# Substitutions in a minibinder against an ABC transporter substrate-binding protein

The target is an ABC transporter substrate-binding protein.

Target sequence: MRPNRLPMLCLLAVFIAGPTHAERILAVTESSSYTYLENGKVSGPATRVVEATLQKAGLTDYEVTLYPWARAYDMALREPNVLIYVIARTPEREHLFKWVGKMDDTRPQFYKLADREDIHVGALEEASHYRVGVIRDDMRHQYLEQQGFERLVLSAQNSDSFRKLVNGQVDLLPLPEREARRLAVEANVDFSILQPVFSLDALSTQLYLAYSVSTSDAIVERTRQAFEQVRKALPAP

Starting binder sequence: GDLRLYMSLEEAKKLAEKLGLRAVKEPEYNVDYYKVVDEDDFEVAELYYDDRLKTYVLDVYDKEWKKKFAGQ

None of these binders has been made or tested, so all structures and binding effects are computed predictions.

## Round 1: R4Y, E26L and Y61F

The starting binder, our first reference, receives three substitutions. R4Y replaces a first-strand arginine that forms a salt bridge with target D74 but lies near target R71, R78 and R136. In the loops, E26L removes a hydrogen bond to target Q157, and Y61F takes the hydroxyl off a ring touching target R136, L154 and A156.

Predicted binding is stronger, and this variant becomes the reference. Binder Y4 makes no lasting contact, L26 only grazes the target, and F61 still rests against target R136. Relief of charge repulsion may contribute, but the effects of the three substitutions cannot be separated here.

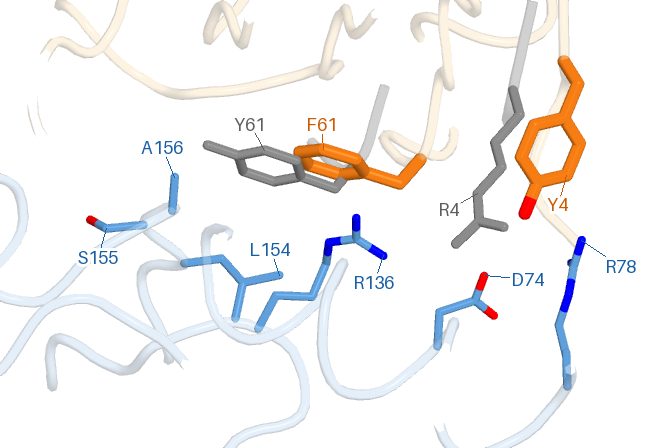
Y61F and R4Y near target D74, R78, R136 and L154, with old side chains gray, new ones orange and target residues blue. Only one of the repeated predictions is pictured each time, with dashes for its possible hydrogen bonds; the discussion ignores those that don't recur across predictions.

## Round 2: Y4R

Y4R restores arginine in place of a binder tyrosine that has no consistent target partner. Predicted binding is essentially unchanged, and the reference keeps Y4. The arginine pairs with target D74 but also approaches target R78, so attraction and repulsion may roughly cancel.

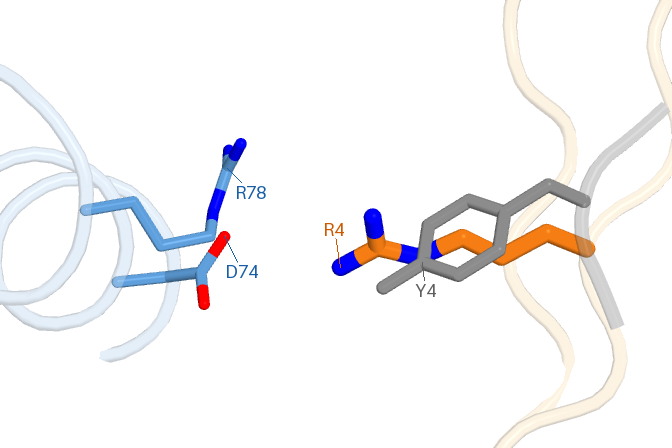
Y4R beside target D74 and R78.

## Round 3: Y33R

Y33, on the binder's third strand, lies against target P68. With Y33R, predicted binding is far weaker, so the tyrosine stays. The complex cannot be modelled reliably, which leaves the new contacts unknown. Aromatic rings stack well on proline, and a flexible, charged side chain is probably a poor replacement.

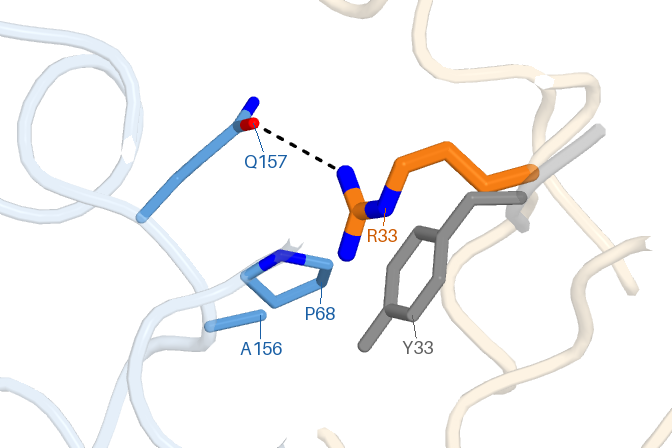
Y33R with target P68, A156 and Q157.

## Round 4: K35Y

On the same strand, K35Y replaces a lysine that forms a salt bridge with target D160 while sitting near the positive charge of target R163. The result is weaker predicted binding, and K35 is retained.

The tyrosine contacts target P68 and A156, but the salt bridge is gone, as is a backbone hydrogen bond from binder D40 to target Q169. The bulky ring may shift the neighboring loop.

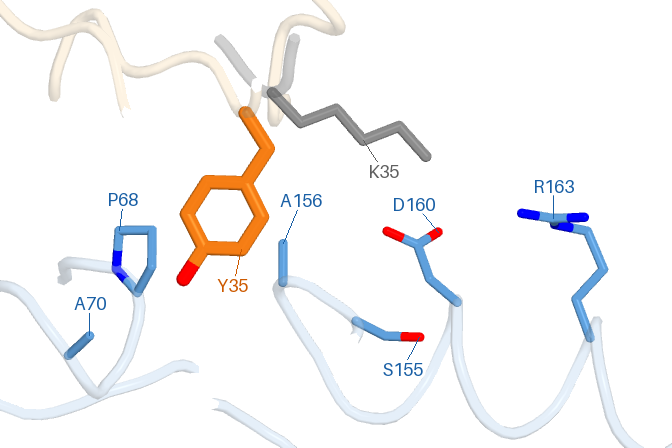
K35Y among target P68, A156, D160 and R163.

## Round 5: F61E

F61E puts an acid where the binder's loop phenylalanine rests on target R136. Predicted binding weakens, and the reference stands. E61 still touches R136 and adds a salt bridge to it. That arginine already has acidic partners in the binder, so another may not repay the loss of the ring and the cost of stripping water from a carboxylate.

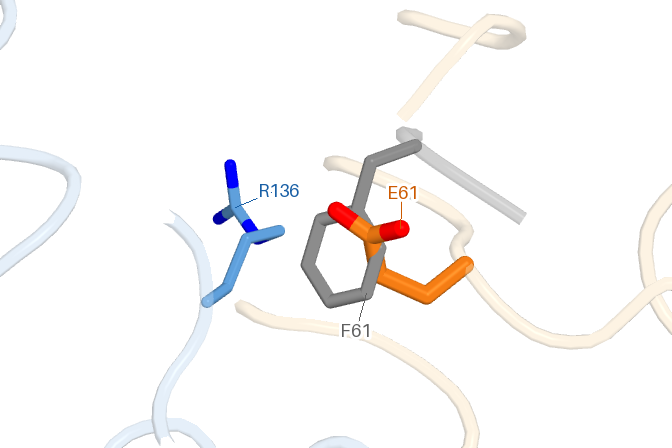
F61E next to target R136.

## Round 6: Y48D

Y48, on the binder's fourth strand, leans on target R71. Y48D leaves predicted binding about the same and is not carried forward. The aspartate forms salt bridges with target R5 and R71, which apparently make up for the lost aromatic contact. Exchanging a ring for an acid beside an arginine thus has different effects at positions 48 and 61.

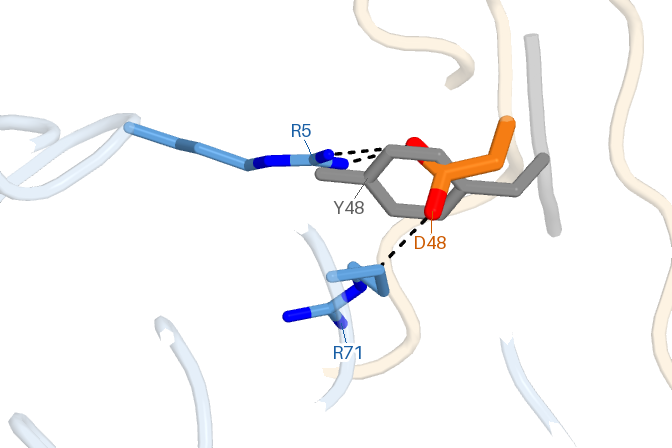
Y48D with target R5 and R71.

## Round 7: Y33W

Y33W enlarges the binder ring that sits on target P68. The variant is predicted to bind more weakly, so Y33 remains.

Tryptophan reaches target Y67, P68 and R71, and other contacts appear, including a hydrogen bond from binder Y29 to target E30. These gains do not explain the outcome. Taken with Y33R, it suggests that the site suits the size and shape of tyrosine.

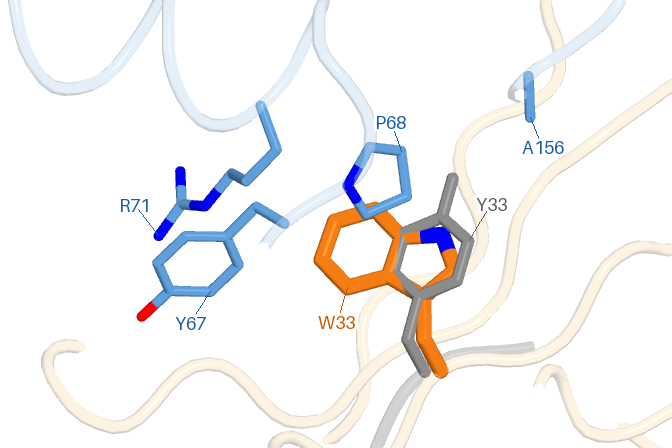
Y33W against target Y67, P68 and R71.

## Round 8: D41G

D41G removes a binder loop side chain that forms a salt bridge with target R163. Predicted binding becomes stronger, and G41 enters the reference.

The glycine only brushes target K164, while binder Y33 now also meets target Y67 and R71. Glycine permits backbone angles that other residues disfavor, so it may let the binder settle in a way that outweighs the lost ion pair.

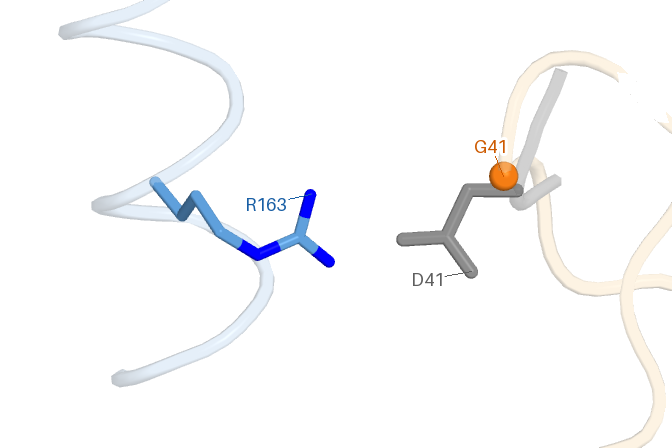
D41G near target R163.

## Round 9: Y4R

Y4R is now applied to the reference containing G41, in which Y4 still lacks a stable target contact. This time predicted binding is weaker, and the tyrosine is kept.

Binder R4 again pairs with target D74 near target R78. However, binder Y33 loses its contacts with target Y67 and R71, and binder D59 loses its salt bridge to target R136. The arginine may disturb the fit gained with G41, which would explain why it was neutral earlier.

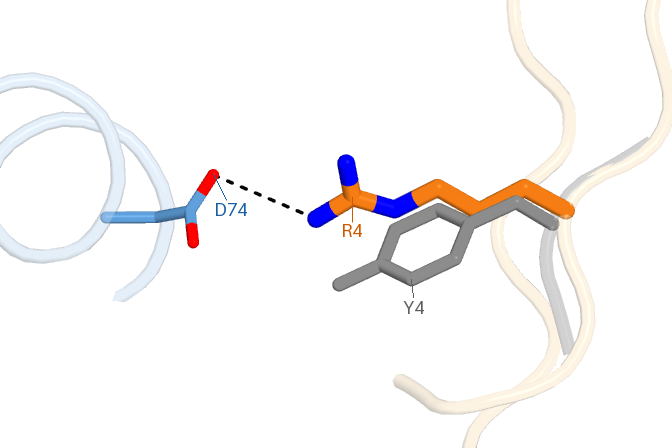
Y4R beside target D74.

## Round 10: E43K

Binder loop residue E43 touches target S155 and A156, hydrogen-bonds to the A156 backbone, and pairs with target K164, although the acidic target D160 is close. E43K reverses its charge. Much weaker predicted binding follows, and E43 stays.

Of those interactions, the lysine keeps only the packing against A156. Losing the backbone hydrogen bond and bringing a positive charge toward K164 are plausible causes.

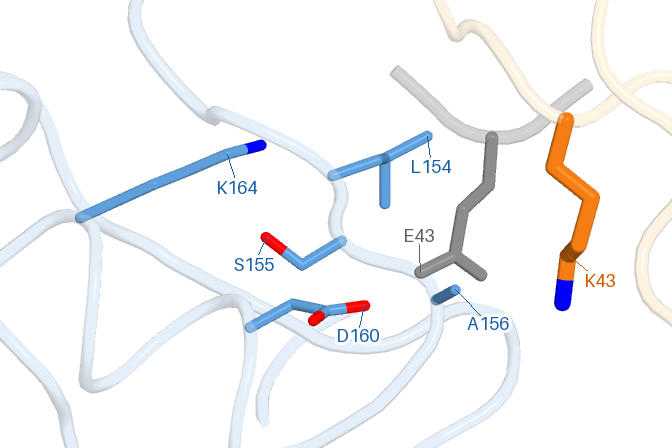
E43K among target S155, A156, D160 and K164.

## Round 11: F42I

In the same loop, F42I replaces a ring that lies across target V153, K164 and Q169. Predicted binding is weaker than for the reference, which retains F42.

Isoleucine finds no lasting partner, and its binder neighbors D40 and E43 lose their links to target Q169 and K164, respectively. The shorter, branched side chain probably cannot reach the surface on which phenylalanine anchors this loop.

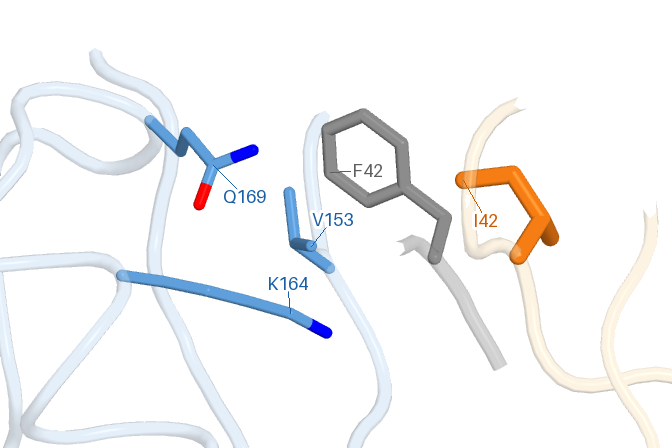
F42I with target V153, K164 and Q169.

## Round 12: D40T

D40T alters a binder loop residue joined to target Q169 by a backbone hydrogen bond. It makes predicted binding far weaker and is set aside.

T40 hardly reaches Q169, and the salt bridge between binder E43 and target K164 disappears. These changes seem small for so large an effect. Threonine, branched next to the backbone, may disfavor a loop shape that aspartate adopts readily.

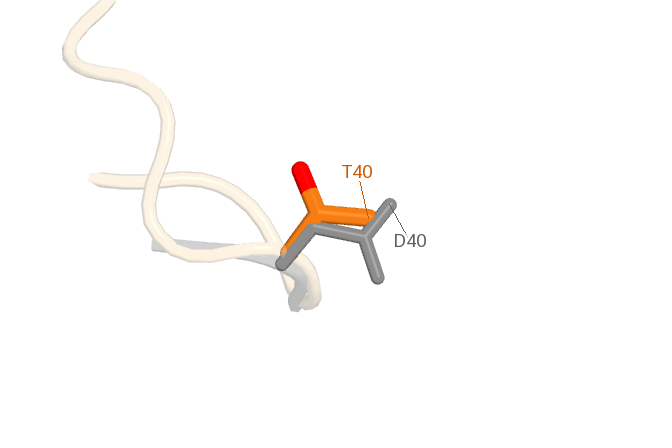
D40T, with the old binder superimposed on the new pose and no target residue near enough to show.

## Round 13: K35L, E43D and E46K

K35L removes the binder lysine paired with target D160. E43D shortens the acid that reaches target K164 and the backbone of target A156. E46K reverses a fourth-strand charge paired with target R136.

Together they give much weaker predicted binding, and none is kept. No dependable model of the complex emerges. K46 could repel R136, and D43 could fall short of its hydrogen bond, but no single substitution can be blamed.

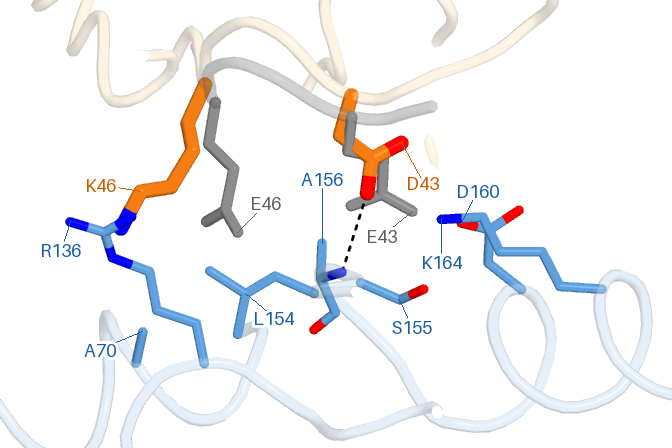
E43D and E46K near target R136, A156, D160 and K164.

## Round 14: D50N

D50, on the binder's fourth strand, forms a salt bridge with target R71, and D50N converts it to a neutral amide. Binding is predicted to be weaker, so the aspartate remains. N50 makes only marginal contact with R71. Because the two side chains are nearly the same size, the lost charge is the likely cause.

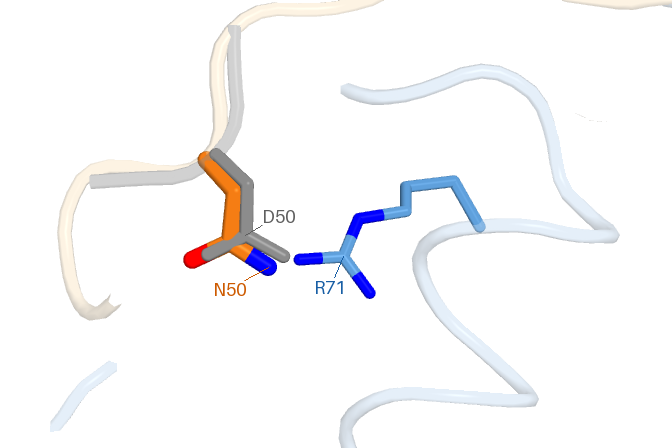
D50N beside target R71.

## Round 15: K35V

K35V places a small hydrophobic residue where the binder lysine pairs with target D160, close to target R163. Predicted binding strengthens, making this variant the reference.

V35 just skims target A156. Hydrogen bonds appear between binder Y29 and target E30 and between the binder G41 backbone and target K164, while binder E43 gives up its salt bridge. Valine favors strands and removes the repulsion with R163. Tyrosine also removed that charge, so valine's compactness may be the difference.

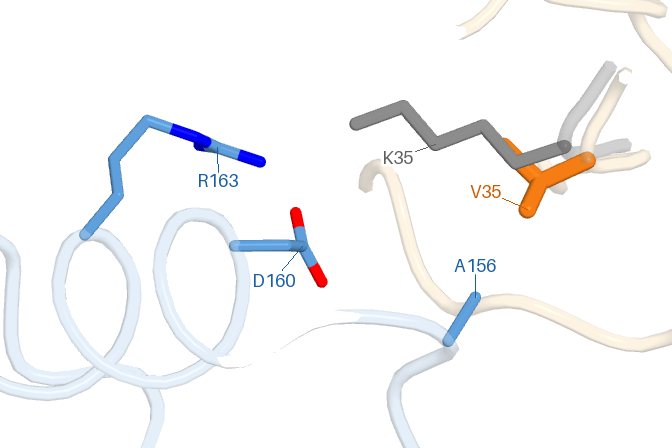
K35V with target A156, D160 and R163.

## The resulting design

The best design of the series carries R4Y, E26L, K35V, D41G and Y61F, and its predicted binding is far stronger than that of the starting binder.

Final sequence: GDLYLYMSLEEAKKLAEKLGLRAVKLPEYNVDYYVVVDEDGFEVAELYYDDRLKTYVLDVFDKEWKKKFAGQ

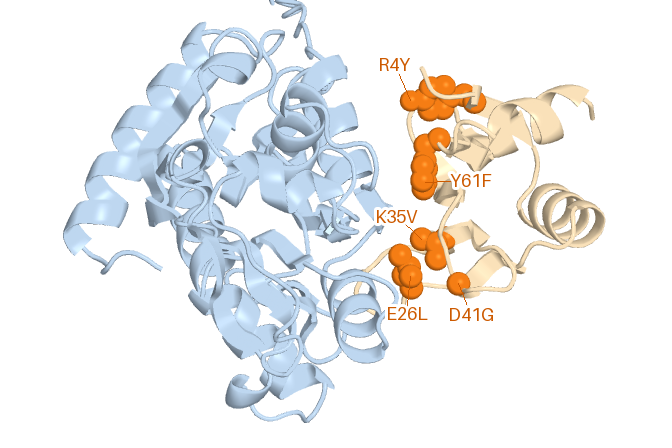
The whole final complex, with the target pale blue, the binder pale orange and side chains that differ from the start as orange spheres.

## What this target wants from a binder

The predictions favor aromatic side chains at three binder positions: Y33 on target P68, F42 across target V153, K164 and Q169, and F61 against target R136 and L154. They also favor acids at position 50, facing target R71, and position 43, reaching the backbone of target A156. In the loop leading to F42, aspartate is preferred at 40 and glycine at 41. Position 35 does best with compact valine, while 48 accepts tyrosine or aspartate.

In the final model, binder Y29, N30 and V31 cover the target stretch from V64 to P68, and binder D2, E46 and D59 pair with target R136, though none of these was varied alone.

The predictions argue against arginine or tryptophan at 33, tyrosine at 35, threonine at 40, isoleucine at 42, lysine at 43, asparagine at 50, glutamate at 61 and, once G41 is present, arginine at 4. They favor side chains that fit the local surface and backbone over those that merely add a contact or a salt bridge.